# Reading the interface between a minibinder and a radical SAM protein

The starting design is an 85-residue minibinder that lays one strand alongside a strand of its target, a bacterial radical SAM core domain-containing protein.

Target sequence: MAGTYKVRYGPDGVHLFDRTTGTNILMDEILVPEREWSKSPRQVSIALTNLCNLNCTHCYAPKSSSELDLSTLQQWLVELDKNGCFGVGFGGGEPTLYKGFVELCEFGSRETELAITFTTHGHTLTEKLIGKLKGHVHFIRVSMDGVGGNYESIRGKKFTDLLHSLSLLQDQISYGINYVVNATTINDLDRAVAICEKFGASELLLLPEVCSGLGAGIDELSLKALHQWAKDYKGSVRLSVSEPFKAEFQVIEPCIKENDIQSYIHINANAEVKRNSFTNDCVLIGTNGVLSALEKLAI

Starting binder sequence: MIELKIEQKNGEVIVEIDGKIEKKKLNSKPLSFKLNIKDLKVKIDDEPIEEDVLEKIAEKYKDNIKIEIFQASDGSLYIKIRKLK

Predicted structure:
Amino acid sequence: MAGTYKVRYGPDGVHLFDRTTGTNILMDEILVPEREWSKSPRQVSIALTNLCNLNCTHCYAPKSSSELDLSTLQQWLVELDKNGCFGVGFGGGEPTLYKGFVELCEFGSRETELAITFTTHGHTLTEKLIGKLKGHVHFIRVSMDGVGGNYESIRGKKFTDLLHSLSLLQDQISYGINYVVNATTINDLDRAVAICEKFGASELLLLPEVCSGLGAGIDELSLKALHQWAKDYKGSVRLSVSEPFKAEFQVIEPCIKENDIQSYIHINANAEVKRNSFTNDCVLIGTNGVLSALEKLAI
Amino acid sequence: MIELKIEQKNGEVIVEIDGKIEKKKLNSKPLSFKLNIKDLKVKIDDEPIEEDVLEKIAEKYKDNIKIEIFQASDGSLYIKIRKLK
């Protein structure tokens, strides 16, 4: 099937995106008048539910019971899609615990041009669930903080169970590893790469621990070690790094004229828009939809 | 007619222009090529770019262009199209 490129207009010009390949074409010398800019953020994360079946020591998800309504989510996906959003990432506590999860992914893939993605601890993944998601979900991010004993200490689950989940994903749905880096997990990075290579992960996303929730943030020694490790990196798995730490790594940023809201926003399980999942400022999404709420989320 | 083929395999970006192949690991320096937009056909992972996409590019760039190919910090493949000079 030939790829269909979705078009977005913004301060960085004309941006084309293919959700199937993840490929971007950017014409950043074309000046687009602001009245023609796409109104949606380029990427949106949505916490479907606060439910999670793990008690992680550094979990960033709220421990409340809130969850979003399915028909409301579907309306938001259509709004975002029509206004130039390229993709959504479902999260929260554990998004696979959301009762309508499969139906939501199917709706997103069939009724929108959005890239449909989600983040999971991986322990709810089965052959049956993966079979239902295949063809509708374009990328999965699996959390793996540390390897072996360190993983088990942090996540409270057997590491071999995680590896089984990765084996189920291999050759079925493209996926990457989200790896929180701190003083404990920094020492497991080479083994994490070996796991990614063995089980076919497309990406290792390095997430230096942010000061929030139960976490104190990454210490200076570990951050320096991470920077040196990344500089010396020779593995085959693709590395990426979280937004707060991009400046400390020699990475290429294509959309440099977007402000933070134009690039990314978060929707929590209380139907509130936020600049990201760690900020306190929020605006309730009312009957006028996501974009109306975003206009009120001004500095 | 210049045919540009771009593939992502084994952590590398493979670019072929008229049978000349370059391979780069992701997160390396951008690959840069100077091309005439009127003679360009593009395939990414063996899929051709649609003619209406190429027409939009041709409307904006009537002359020789510079193409930069790189991996962004989030791991995604980018093809930047810029005016030559």

Binder residues L77, I79 and V81's position, initially I81, form backbone hydrogen bonds with target N24 and L26. Nearby, binder K80 and R82 meet an acidic patch formed by target D28 and E29. The binder's helix rests against target Y5, M27 and I30, while binder F70 and A72 cover target P254.

Every complex described here is a model, and every binding outcome is a prediction drawn from such models. Each variant is compared with the parent sequence, meaning the best design up to that point.

## The pairing strand and the loops

Problem: What does I81V, in the binder strand that pairs with the target, do to the complex?

Solution: It is predicted to stabilize the complex and is carried forward. Valine keeps the backbone hydrogen bond to target L26 and the contact with M27 but no longer reaches I25. These contacts do not explain why the smaller side chain does better.

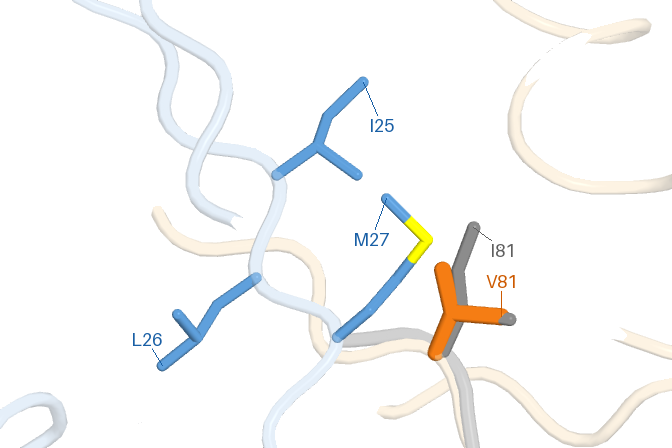
I81V beside target I25, L26 and M27, with the old side chain in gray, the new one in orange and target residues in blue. The close-ups each come from a single predicted structure, whose polar contacts are dashed; only those that persist from model to model count as bonds in the text.

Problem: How does a variant with two loop substitutions, N27G and E47K, compare?

Solution: It comes out ahead in the prediction and becomes the parent sequence. Binder position 27 gives up only a marginal contact with target V251. Where the glutamate rests on target T21, the lysine lies along G3, T4 and Y5 and forms a salt bridge with D18. Binder I44 also trades target T23 for Y5 and I25. The new charge pair plausibly helps, although neither substitution is tested alone.

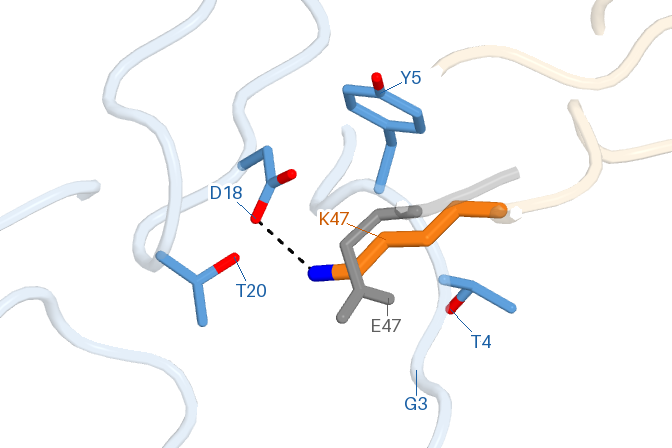
E47K with target G3, T4, Y5, D18 and T20, the old binder overlaid on the new pose.

Problem: What follows from combining L77F and K80Q in the pairing strand?

Solution: The pair is predicted to diminish binding and is dropped. Phenylalanine preserves the backbone bonds to target N24 and adds contact with T23. Glutamine replaces the salt bridge to target D28 with a hydrogen bond and loses the lysine's contacts with L26 and P254. Binder I44 and K47 also leave target Y5, so the cost could have several sources.

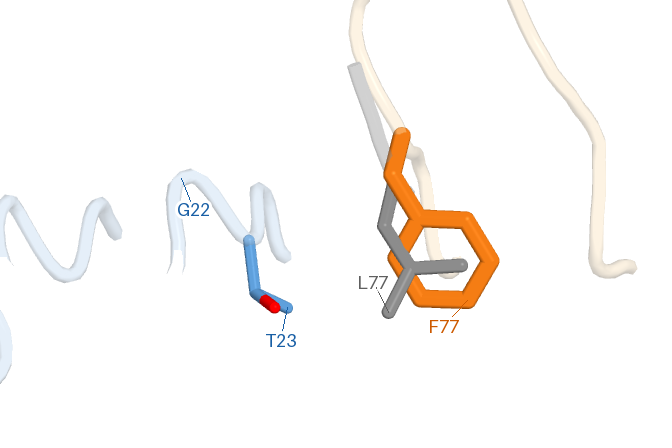
L77F near target G22 and T23.

## The flanking strands and the charged contacts

Problem: Q8E places an acid in the binder's first strand. How does affinity respond?

Solution: The substitution is expected to reduce affinity, so glutamine stays. Glutamine only grazes target R238, whereas glutamate forms a salt bridge with it. Elsewhere, binder K56 pairs with target E36, but binder I44 loses its hydrogen bond to target Y5 and binder K47 leaves target T4. The new salt bridges may not repay those losses and the cost of stripping water from charged groups.

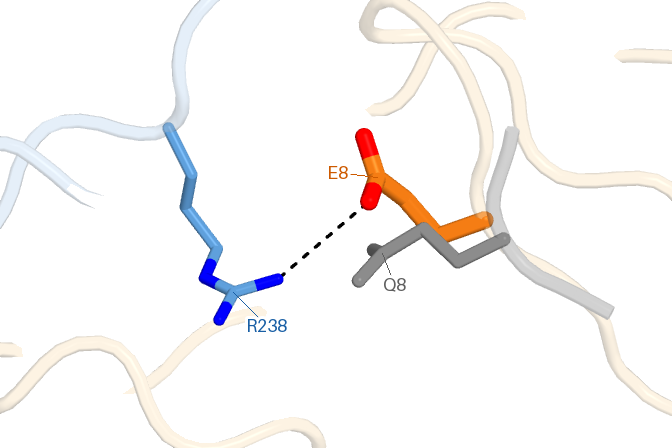
Q8E and target R238.

Problem: What is the effect of I44L, which swaps one isomer for another in the binder's fifth strand?

Solution: It is computed to be strongly unfavorable and is rejected. Leucine still touches target Y5 and reaches L16, but the backbone hydrogen bond to Y5 and the contact with I25 disappear. Binder K47 and I49 also lose hold of target Y5. Branching next to the backbone, which suits strands, may help position this whole segment.

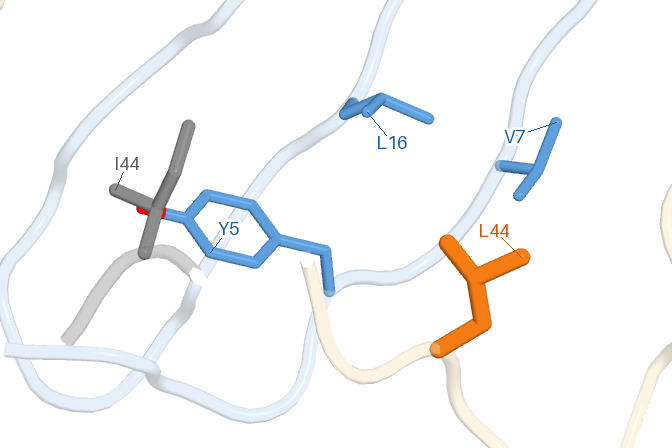
I44L with target Y5, V7 and L16, the old binder overlaid on the new pose.

Problem: How does the binder fare when K47E restores the original loop residue and R82I alters the pairing strand?

Solution: It comes out behind in the prediction, and the parent sequence stands. Glutamate returns to target T21, giving up the salt bridge with D18. Isoleucine only brushes target E29, whereas arginine pairs with both D28 and E29. The binder also shifts on the target. Removing positive charge near these acids is a likely cause, though the two effects cannot be separated.

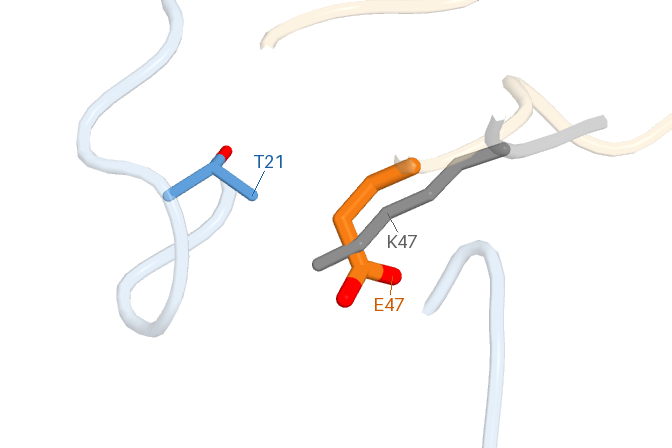
K47E near target T21, the old binder overlaid on the new pose.

Problem: What happens with I44V and V81R in the strands, together with E50K in a loop?

Solution: This variant is predicted to destabilize the complex greatly and is discarded. The binder adopts a different pose, in which its R81 has no lasting contact and the backbone bond to target L26 is gone. Binder V44 still touches target Y5, while position 50 remains peripheral. A long, charged side chain may fit poorly beside nonpolar target M27, but the other substitutions could contribute.

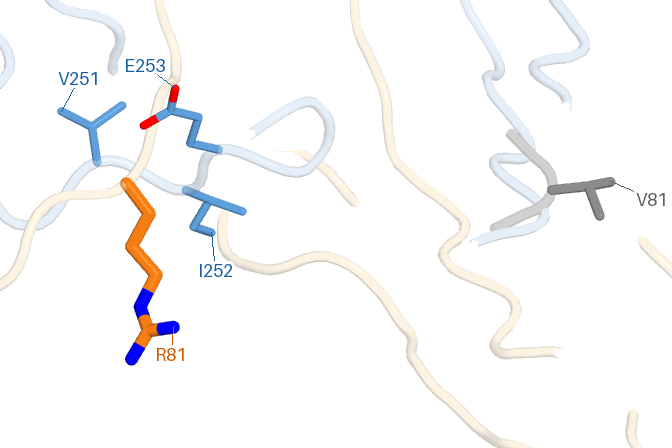
V81R with target V251, I252 and E253, the old binder overlaid on the new pose.

## The helix and its neighbors

Problem: K60S shortens a side chain in the binder's helix. What is the result?

Solution: Serine is expected to reduce affinity and is not kept. Lysine lies against target E29 and I30 and donates a hydrogen bond to the E29 backbone, while serine retains only I30. Binder Y61 also loses its hydrogen bond to target E29. The position seems to benefit from a side chain large enough to span this surface.

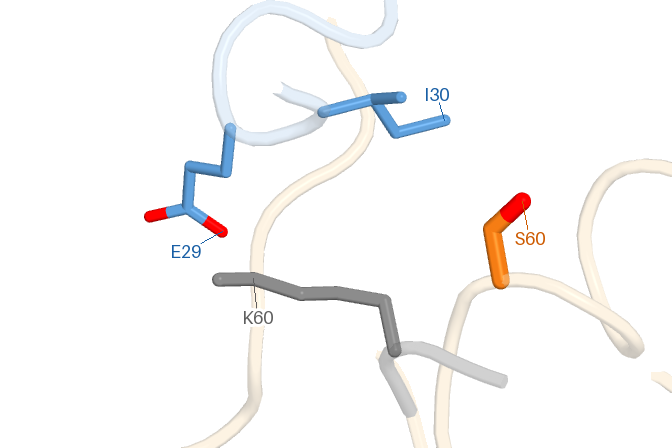
K60S beside target E29 and I30.

Problem: Where does a variant with I57L in the helix and Q71L and V81T in the strands stand?

Solution: It comes out far behind in the prediction and is set aside. The leucines keep their predecessors' contacts with target M27 and R238. Threonine keeps the backbone bond to target L26 but loses M27. The binder shifts, and its I44 leaves target Y5 and I25. A hydroxyl at binder position 81 may suit its nonpolar neighbors poorly, although that change is not isolated.

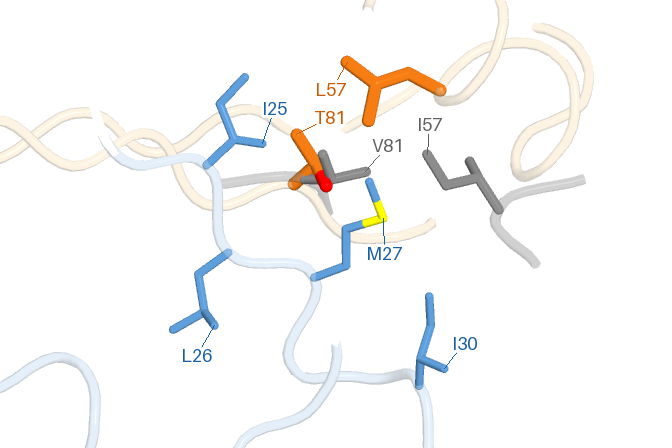
V81T and I57L with target I25, L26, M27 and I30.

Problem: What do D52G in the helix and S76A in the pairing strand do together?

Solution: They are computed to be unfavorable, and neither is retained. Glycine loses a faint contact with target Y9, while alanine, like serine, only skims G22 and N24. Binder Y78 and I79 lose contacts with target L26 and T23, respectively. The substituted residues' own contacts explain little, though glycine might loosen the helix.

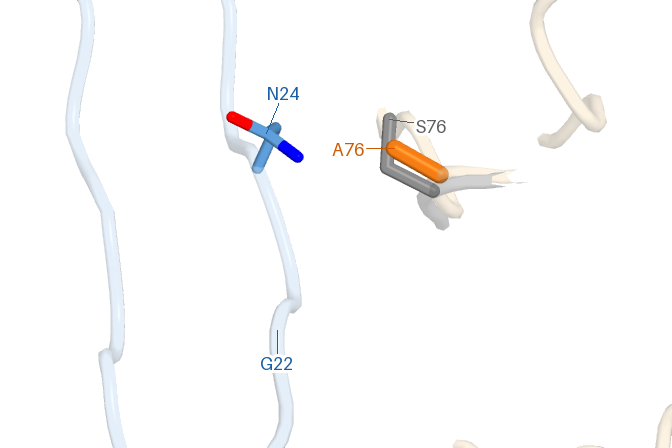
S76A near target G22 and N24.

Problem: How does binding change with K43Y in the fifth strand and K56L in the helix?

Solution: The pair is predicted to boost binding and joins the parent sequence. Binder position 43 makes no lasting contact in either form. At 56, a lysine that grazes target Y9, V14 and I30 gives way to a leucine nestled against L16 and M27. Binder Q8 and G11 gain hydrogen bonds to the backbone of target T21 and R238, while binder I44 leaves target Y5 and I25. Added nonpolar packing is a plausible benefit, but it cannot be separated from K43Y or these rearrangements.

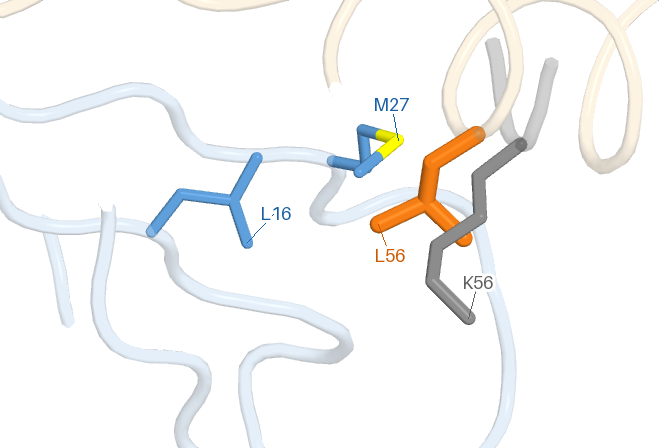
K56L with target L16 and M27, the old binder overlaid on the new pose.

## Around the rim of the interface

Problem: What does Q8F, an aromatic substitution in the first strand, do?

Solution: It is predicted to destabilize the complex, so glutamine remains. Phenylalanine cannot make glutamine's hydrogen bond to the target T21 backbone and hardly reaches T23. Binder G11 also loses its backbone bond to target R238. Together with Q8E, this suggests a preference for a neutral, polar side chain.

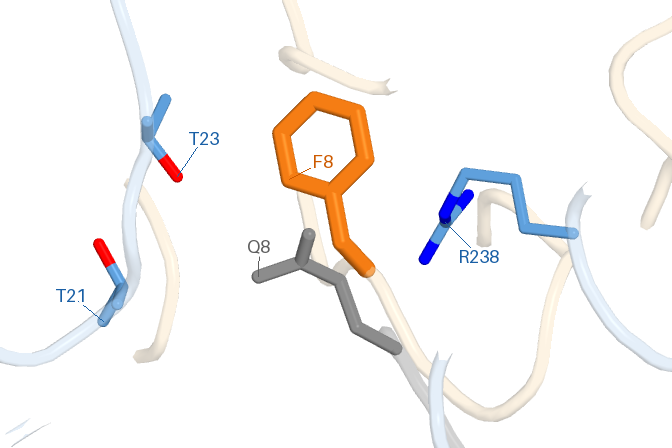
Q8F with target T21, T23 and R238.

Problem: How do A72E in the sixth strand and R82W in the pairing strand affect affinity?

Solution: They are expected to reduce affinity sharply and are rejected. Glutamate keeps alanine's contact with target P254 but brings a negative charge close to E253. Tryptophan rests on target E29 without arginine's salt bridges to D28 and E29. Both changes appear to worsen the charge match, in unknown proportions.

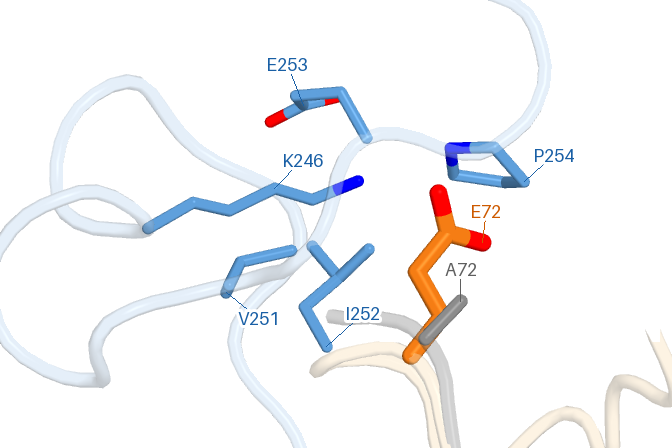
A72E with target K246, V251, I252, E253 and P254.

Problem: What comes of combining I44V and K80R in the strands with K60Y in the helix?

Solution: The combination is expected to enhance affinity and is adopted. Tyrosine keeps the lysine's contacts with target M27 and I30 and adds V14. Valine retains target T21 but loses T23, and arginine touches D28 without the former salt bridge. Binder I49 and V53 gain target I25 and L16, while binder L56 and V81 lose target M27. The ring's broader nonpolar coverage may help, but no single substitution can take the credit.

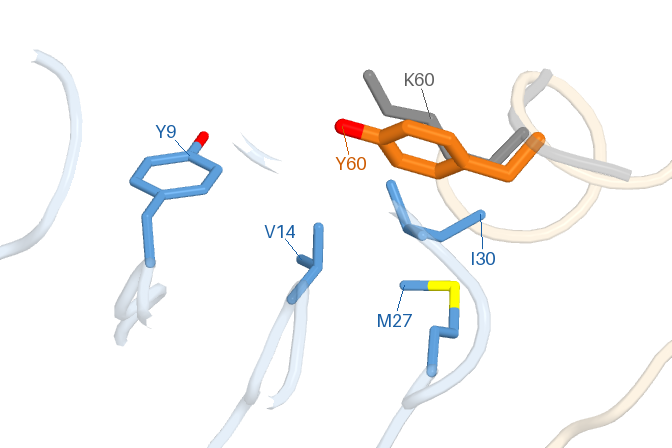
K60Y with target Y9, V14, M27 and I30.

## The interface as a whole

The best design carries N27G, K43Y, I44V, E47K, K56L, K60Y, K80R and I81V, and comes out far ahead of the starting design in the prediction.

Final binder sequence: MIELKIEQKNGEVIVEIDGKIEKKKLGSKPLSFKLNIKDLKVYVDDKPIEEDVLELIAEYYKDNIKIEIFQASDGSLYIRVRKLK

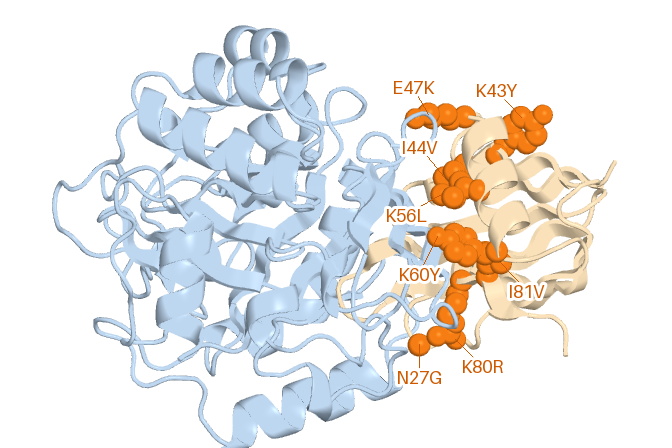
The final complex, with the target in pale blue, the binder in pale orange and side chains that differ from the start as orange spheres.

The predictions favor a binder whose positions 77, 79 and 81 pair through the backbone with target N24 and L26, with a small, nonpolar valine at 81. Alongside, they favor a hydrophobic helix face, here V53, L56, I57 and Y60, over target Y5, V14, L16, M27 and I30. The better models also place positive side chains at binder 47, 80 and 82 near target D18, D28 and E29, with glutamine at binder 8, isoleucine or valine at 44, and alanine at 72.

Single substitutions argue against leucine at binder 44, serine at 60, and glutamate or phenylalanine at 8. Combined substitutions argue, less certainly, against a polar or charged residue at 81, glycine at 52, an acid beside target E253, and removing the positive charges that face the target's acids.